Biochemist: How does the starting nanobody sit on its target, a putative acetyltransferase from Bacillota?

Target: MPKELELEISKLYIRGIKAEDWAESKEFRCGNGSMDNFLYMEAYEEHIYRHASTTLVFYEEELAAYFTLHRAPLKFQLGENEDEKVTQDALALARLAVSRKYQGKGLGTHILKEIIIRNAYIHNEIHIITDALYEKWKWYNEIGFVPLIEDEIDEENPSEVVFMALELLDGKLIVEFIDPY

Starting design: QVQLVETGGGLVQAGGSLRLSCAASGRTFSTYSIAWFRQAPGTEREFVALIFRNGGTNYADSVKGRFVISRDNDKNMAYLQMNSLKSEDTAIYYCGALKIVPVRGGNLRLEPDYWGQGTQVTVSS

The predicted pose of the binder on its target:
């Protein structure tokens, strides 16, 4: 079960990454070196060149988390005809990282539900897709993401990442996250 | 439940243009992807164009650059603008409202949930 937020929402502030964030990005630690290195080494240039949009999340003016979004193809078969396929340019969650200092407080769940998913719904996205770290796939699954490739969640031979999708017009999602009342 | 009605078909000379409309009734039009299919006598139904509910489009190779699909969710309408028409475009054109079929085993599928009755397009040489 995703954890409820243990931080004051009014003290959260979000904005796109800027060049001056380099120094604070250098000190960001989430427990995953690839995620830390991306923020410090790549995020700003990817953002400026519009390859991937990085958003910083601050709590009381301290960098607490970040997430990165881009577009990626998601293919669909039309009916039962395997030769007819269409492609959605889907919203992809490339990275969601929470600083160690702020972990265990429900911040990741809050960001995913109340910022990423809510904004995607408002902008009429059809899916959010992600390559989830294997150790996090059950957390995404509890929120409503579904693994698309079953071999990746085989506990005897797990993949490092699990390709997952969230369908935004699922009625349960709307009731639980968008219009819970 | 959604009901779909196509209009705008007719007879046109090769090189001409037509605009098809797909009018939908029902509250959930904005939740569907809309696709046009066509069927000529003696052939199987063929995909023409699709627009996702968020505006993303896909086209069959045979119509790319000539046809443009669009939608207006406020009016519950979808449109197919057909330019540079050829005799091979002669067919009954159907609009369909497509749903995402539950993903199991990693397969994603769009299936028509509702169909219109069709509108005839005839391109004369």
């Amino acid at each position: 079960m995703p954890k409820e937020l243990e931080l004051e929402i009014s003290k959260l502030y979000i904005r796109g990454i800027k060049a001056e964030d380099w120094a604070e990005s250098k000190e960001f630690r989430c427990g995953n070196g690839s995620m830390d290195n991306f923020l410090y080494m790549e995020a700003y240039e990817e953002h400026i060149y519009r390859h991937a949009s990085t958003t910083l999340v601050f709590y009381e003016e301290e960098l607490a988390a970040y997430f990165t979004l881009h577009r990626a193809p998601l293919k669909f078969q039309l009916g039962e005809n395997e030769d007819e396929k269409v492609t959605q340019d889907a919203l992809a969650l490339a990275r969601l990282a929470v600083s160690r200092k702020y972990q265990g407080k429900g911040l990741g769940t809050h960001i995913l539900k109340e910022i990423i998913i809510r904004n995607a719904y408002i902008h009429n996205e059809i899916h959010i897709i992600t390559d989830a770290l294997y150790e996090k796939w059950k957390w995404y699954n509890e929120i409503g993401f579904v693994p698309l490739i079953e071999d990746e969640i085989d506990e005897e031979n797990p993949s490092e990442v699990v390709f997952m999708a969230l369908e935004l017009l699922d009625g349960k999602l709307i009731v639980e996250f968008i219009d819970p009342y | 439940q959604v009901q779909l009605v196509e209009t705008g078909g007719g007879l046109v000379q090769a090189g001409g243009s037509l605009r098809l409309s797909c009018a939908a009734s029902g509250r959930t039009f904005s939740t569907y992807s809309i696709a046009w299919f066509r069927q000529a006598p003696g052939t199987e139904r063929e995909f023409v164009a699709l627009i996702f509910r968020n505006g993303g489009t896909n086209y069959a190779d045979s119509v790319k650059g000539r046809f443009v699909i669009s939608r207006d969710n406020d009016k519950n309408m979808a449109y197919l603008q057909m330019n540079s028409l050829k005799s091979e475009d002669t067919a009954i054109y159907y609009c369909g409202a497509l749903k995402i079929v539950p993903v199991r085993g990693g397969n994603l599928r769009l299936e028509p949930d509702y169909w219109g009755q069709g509108t005839q397009v005839t391109v004369s040489s």

Structural biologist: Its CDR3 lies along the target's strand around F76, with backbone hydrogen bonds to Q77, G79 and L148. CDR2 covers the target's V86 to Q88 and I126. Numbering is sequential along each chain, without an antibody scheme. All structures and outcomes here are computed, and none has been measured.

Biochemist: The binder's E111, in CDR3, grazes the target's G79 and E80. Would E111A help or hurt the predicted interaction?

Structural biologist: Neither, really. Alanine makes no steady contact, and the binder's N54 picks up the target's N124. The glutamate probably contributes little. The starting design remains the reference, the best so far, on which each step builds.

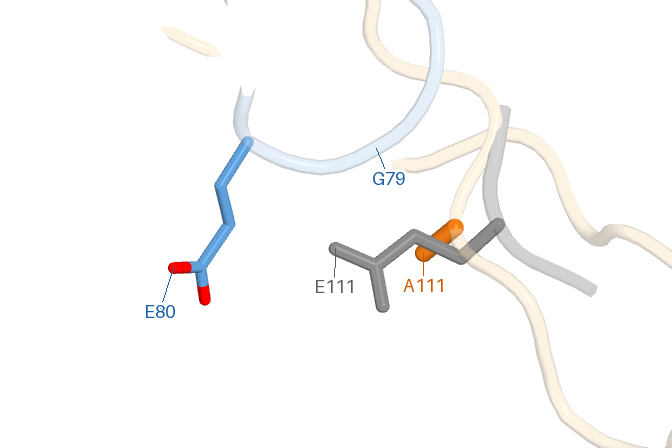
E111A beside the target's G79 and E80, with the old side chain gray, the new one orange and target residues blue. Each close-up shows one of several predicted models, with close polar atoms joined by dashes; the text counts only contacts that most of the models share.

Biochemist: In CDR3, G105 brushes the target's L148 and E150, L108 packs against L74, F76 and L148 and bonds to Q77's backbone, and R109 rests on G79. Do G105K, L108S and R109S together weaken predicted binding?

Structural biologist: Yes, greatly, and no reliable pose emerges. Swapping leucine for small, polar serine plausibly uncovers a hydrophobic patch, but the substitutions can't be separated.

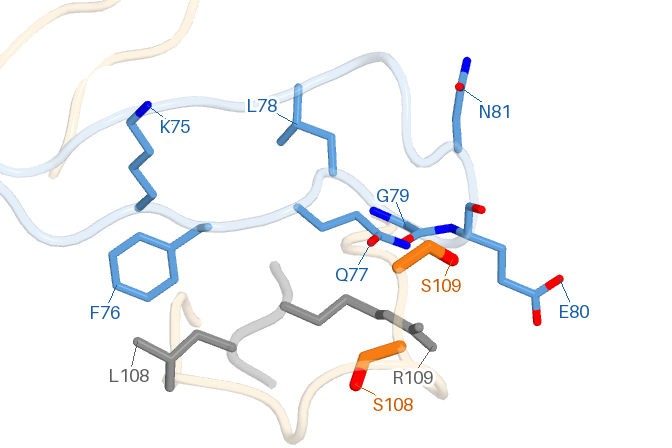
L108S and R109S overlaid on the reference pose, near the target's K75 to N81.

Biochemist: L98, in CDR3, only skims the target's L78. Predicted gain, loss or no change from L98V?

Structural biologist: A large loss. Valine has no lasting target contact, while N54 again reaches the target's N124. The contacts don't explain so big a drop; perhaps leucine supports the loop's shape.

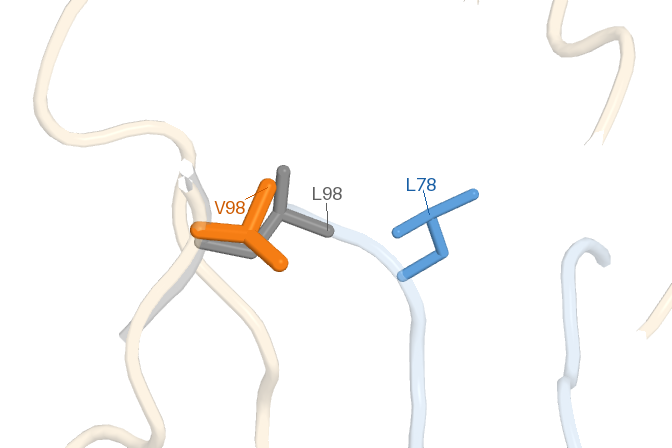
L98V beside the target's L78.

Biochemist: CDR3's G106 forms a backbone hydrogen bond with the target's L148. Would G106M help or hurt in the model?

Structural biologist: Hurt, badly, leaving no dependable pose. Glycine allows close approach and unusual backbone angles, and this spot may need either.

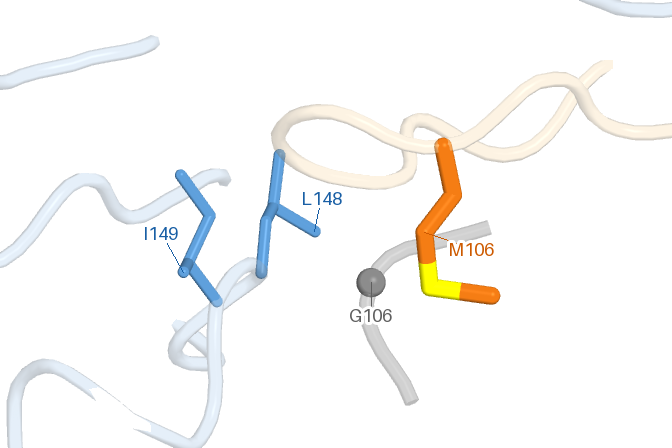
G106M overlaid on the reference pose, by the target's L148 and I149.

Biochemist: N54, in CDR2, lies against the target's I126. I wonder whether N54Y makes a weaker predicted binder.

Structural biologist: Yes, much weaker. The pose shifts, with tyrosine against the target's H127, L148 and A165. Some new hydrogen bonds form, but the binder's F52 and R53 both leave I126. The ring seems to fit only by disrupting CDR2's packing.

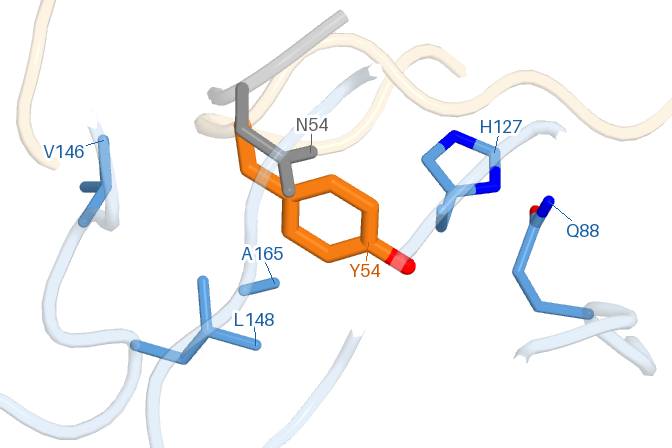
N54Y near the target's H127, L148 and A165, with the old binder overlaid on the new pose.

Biochemist: Back to the binder's G105, with its light touch on the target's L148 and E150. Gain, loss or no change expected from G105F?

Structural biologist: A gain, and this becomes the reference. Phenylalanine packs along the target's P147, L148, I149, E150 and I153, probably covering largely nonpolar surface that glycine leaves exposed.

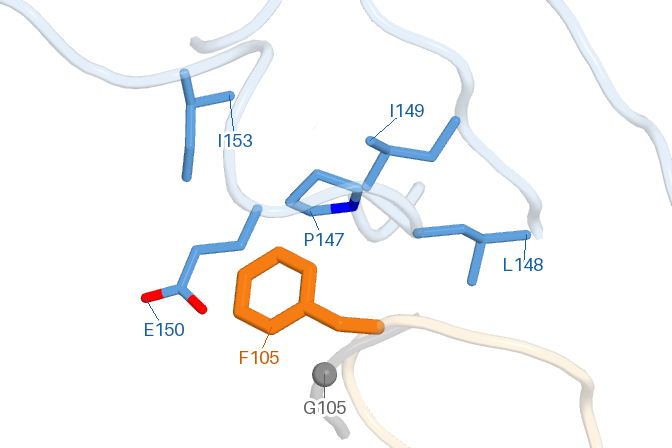
G105F with the target's P147 to E150 and I153.

Biochemist: The binder's N54 now contacts the target's N124 and I126, G106 bonds to L148, and L108 meets L74, F76, H127 and Q77's backbone. Would N54K, G106I and L108I help or hurt predicted binding?

Structural biologist: Hurt severely, with no convincing pose. Losing G106 is a reasonable suspect, given the methionine result, but either other substitution could contribute.

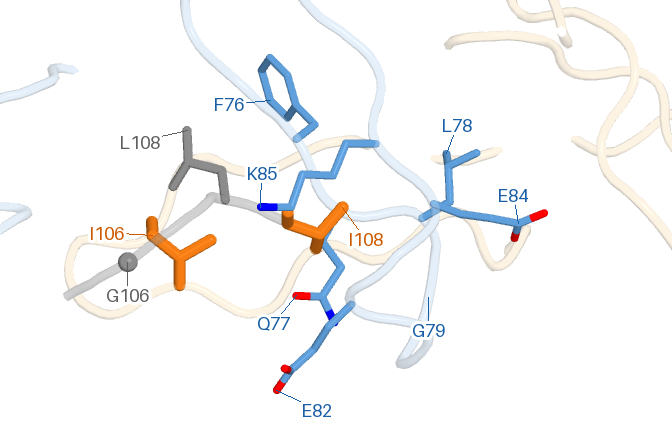
L108I and G106I overlaid on the reference pose, near the target's F76 to G79, E84 and K85.

Biochemist: In CDR3, I100 sits on the target's F76, H127 and E167, F105 covers P147 to E150 and I153, and N107 grazes Q77 and K85. Is the design predicted to be weaker with I100Y, F105H and N107E?

Structural biologist: Yes, far weaker, and its placement is uncertain. Tyrosine may crowd the site, or polar histidine may cover the surface less well; this step can't tell us.

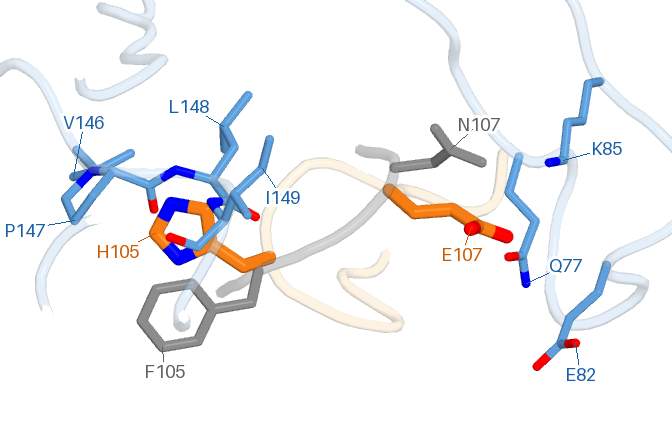
F105H and N107E overlaid on the reference pose, near the target's Q77, K85 and V146 to I149.

Biochemist: CDR2's N58 touches the target's V86 and bonds to T87's backbone. CDR3's L108 and L110 share F76, with L110 also on L78, and both make backbone bonds there. What is predicted for N58T, L108I and L110G: gain, loss or no change?

Structural biologist: A heavy loss, without a trustworthy pose. Glycine at 110 removes hydrophobic packing and may loosen the paired backbone, though it isn't tested alone.

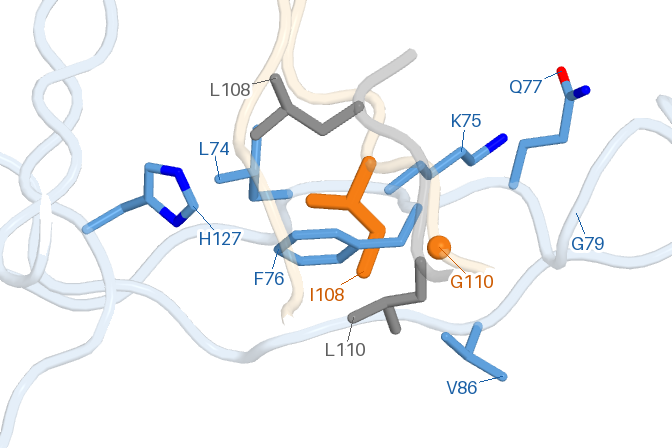
L108I and L110G overlaid on the reference pose, near the target's L74 to Q77, G79 and H127.

Biochemist: In CDR3 again, L98 skims the target's L78, I100 contacts F76, H127 and E167, and R109 lies on Q77 and G79. Would L98I, I100F and R109E help or hurt the modelled interaction?

Structural biologist: Hurt considerably. I98 loses steady contact, F100 keeps only F76 and H127, and E109 hardly reaches its partners. Glutamate near the target's acidic E80 may be unfavorable, and isoleucine branches near the backbone like the earlier valine. Neither explanation is isolated.

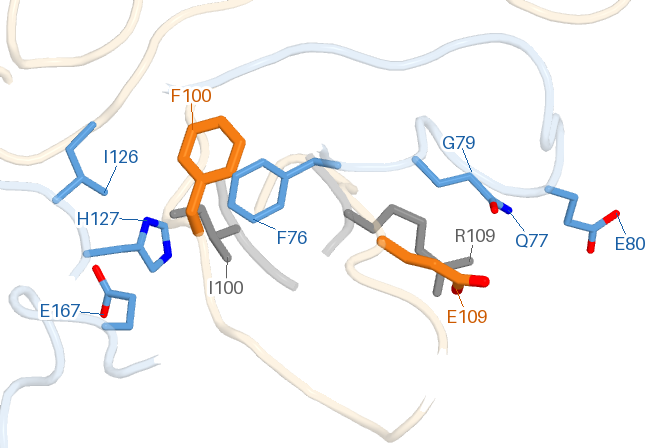
I100F and R109E among the target's F76, Q77, G79, E80, H127 and E167.

Biochemist: In CDR2, L50 brushes the target's L78, F52 packs against F76, T87, Q88 and I126, and R53 bonds to N124 and E125 while touching I126 and L169. Do L50Y, F52M and R53W weaken predicted binding?

Structural biologist: Yes, sharply, and no pose is credible. They remove an aromatic contact and arginine's hydrogen-bonding group while adding bulk, any of which could matter.

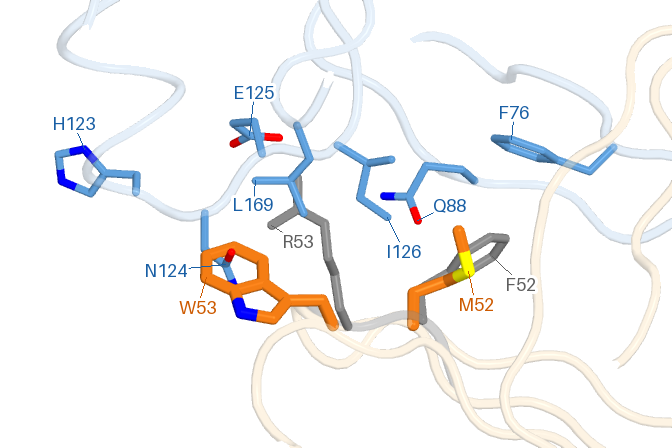
R53W and F52M overlaid on the reference pose, near the target's F76, Q88, H123 to I126 and L169.

Biochemist: The binder's L110 packs against the target's F76 and L78, with backbone bonds to Q77 and G79. Computed gain, loss or no change from L110F?

Structural biologist: A large loss. Phenylalanine keeps those contacts, but the pose moves. The binder's V103 gains backbone bonds, while its F52 leaves the target's F76 and T87, and its F105 leaves P147. The larger ring apparently fits at the expense of packing elsewhere.

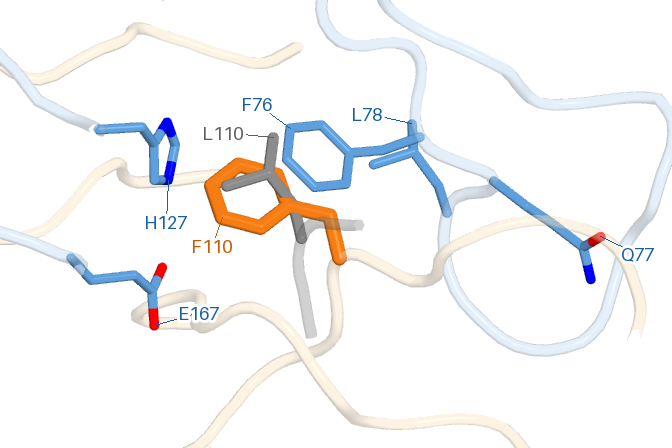
L110F near the target's F76 to L78, with the old binder overlaid on the new pose.

Biochemist: Take the binder's L50, just touching the target's L78, with F52 and L110, which both meet F76. Would L50P, F52P and L110I help or hurt in the prediction?

Structural biologist: Hurt a great deal; no pose is well supported. Proline lacks a backbone hydrogen-bond donor and could distort the strand entering CDR2, although the isoleucine's share is unknown.

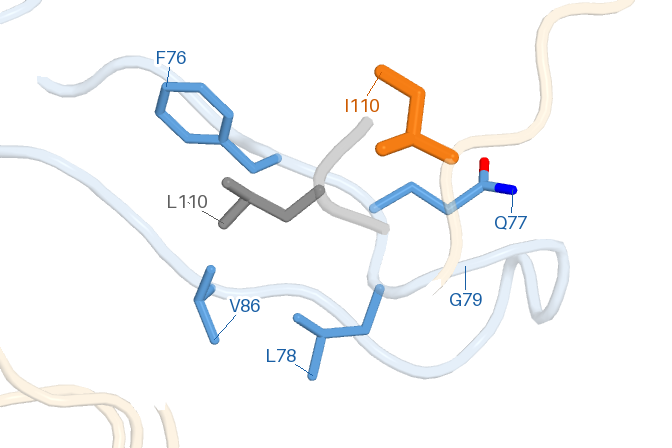
L110I overlaid on the reference pose, near the target's F76 to G79 and V86.

Biochemist: CDR2's G56 has no steady contact, while CDR3's F105 covers the target's P147 to E150 and I153, and N107 grazes Q77 and K85. Might G56V, F105N and N107Y make a weaker predicted binder?

Structural biologist: Not weaker; stronger, in fact, and all three enter the reference. Y107 packs against the target's K75, F76, Q77 and K85, N105 bonds to L148 through its backbone, and V56 brushes Q88. The binder's P102 and R104 engage V146 and P147, though its T31, F47 and F52 each lose some contact. Tyrosine's broad face and a resettled loop may outweigh the lost phenylalanine, but the credit belongs to the set.

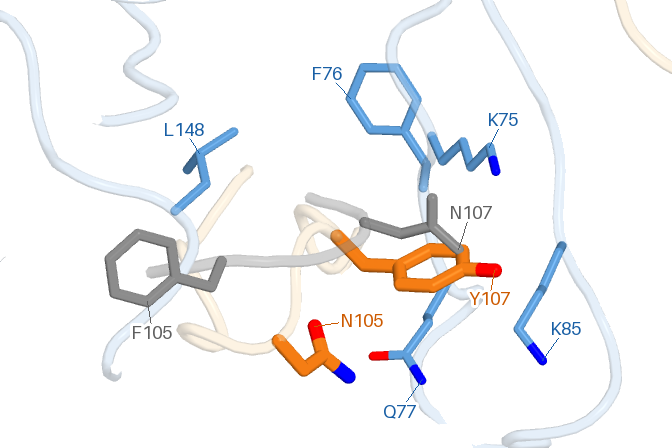
F105N and N107Y by the target's K75 to Q77, K85 and L148, with the old binder overlaid on the new pose.

Biochemist: The binder's F52 now rests on the target's F76, Q88 and I126. Gain, loss or no change predicted for F52E?

Structural biologist: A substantial loss. Glutamate hydrogen-bonds to Q88 and still touches I126, but leaves F76. The binder's L50 and L108 also lose V86 and H127, respectively. A charged group seems a poor replacement for a ring between hydrophobic residues.

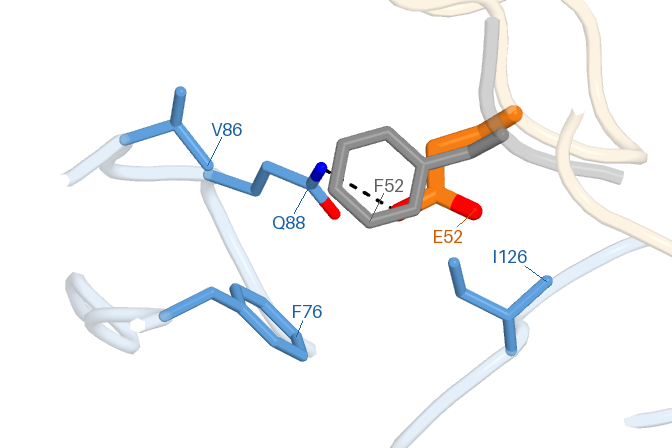
F52E among the target's F76, V86, Q88 and I126.

Biochemist: The binder's V56 brushes the target's Q88, P102 sits on V146, and N105 bonds to L148. Would V56A, P102I and N105I help or hurt expected binding?

Structural biologist: Hurt markedly. A56 and I102 keep their predecessors' contacts, and I105 packs against E150 instead of bonding to L148. The binder's F47 and N58 regain contacts, but its R104 loses hydrogen bonds to P147 and E150. Removing proline or adding a branched residue may reshape the loop.

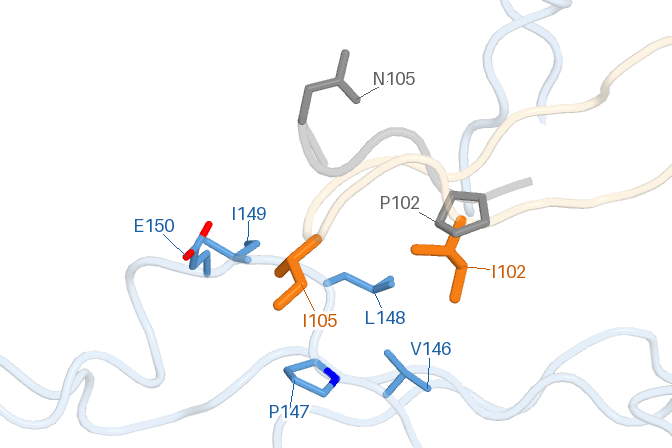
N105I and P102I along the target's V146 to E150, with the old binder overlaid on the new pose.

Biochemist: Which design comes out best overall?

Structural biologist: The one carrying G56V, G105N and N107Y relative to the start. It is predicted to improve on the original, with moderate confidence in its interface.

Final design: QVQLVETGGGLVQAGGSLRLSCAASGRTFSTYSIAWFRQAPGTEREFVALIFRNGVTNYADSVKGRFVISRDNDKNMAYLQMNSLKSEDTAIYYCGALKIVPVRNGYLRLEPDYWGQGTQVTVSS

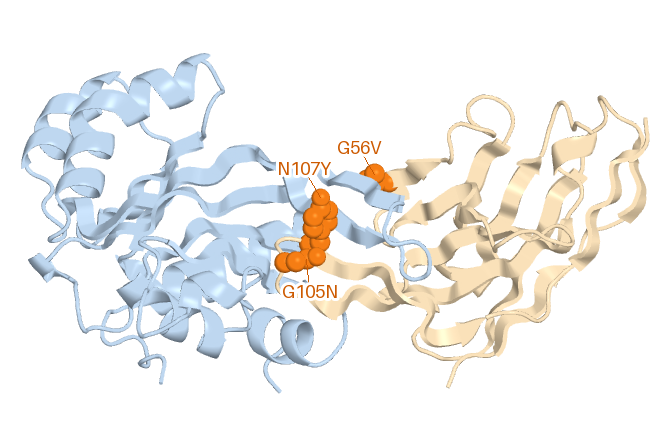
The final complex, with the target pale blue, the binder pale orange and side chains differing from the start as orange spheres.

Biochemist: So what does this target want from a binder?

Structural biologist: The predictions favor hydrophobic cover around the target's F76, from the binder's aromatic F52 and aliphatic I100, L108 and L110, with those leucines pairing their backbones along the target's strand. They also favor glycine at binder position 106, against the target's L148. Position 105 does well with phenylalanine, or with asparagine alongside V56 and Y107, whose ring covers the target's K75 to Q77 and K85. In the final model, the binder's R53 and R104 form salt bridges with the target's E167 and E150.

The single substitutions argue against a negative charge at binder position 52, a large ring at 54 or 110, a long side chain at 106, and shortening L98, however slight its contact looks.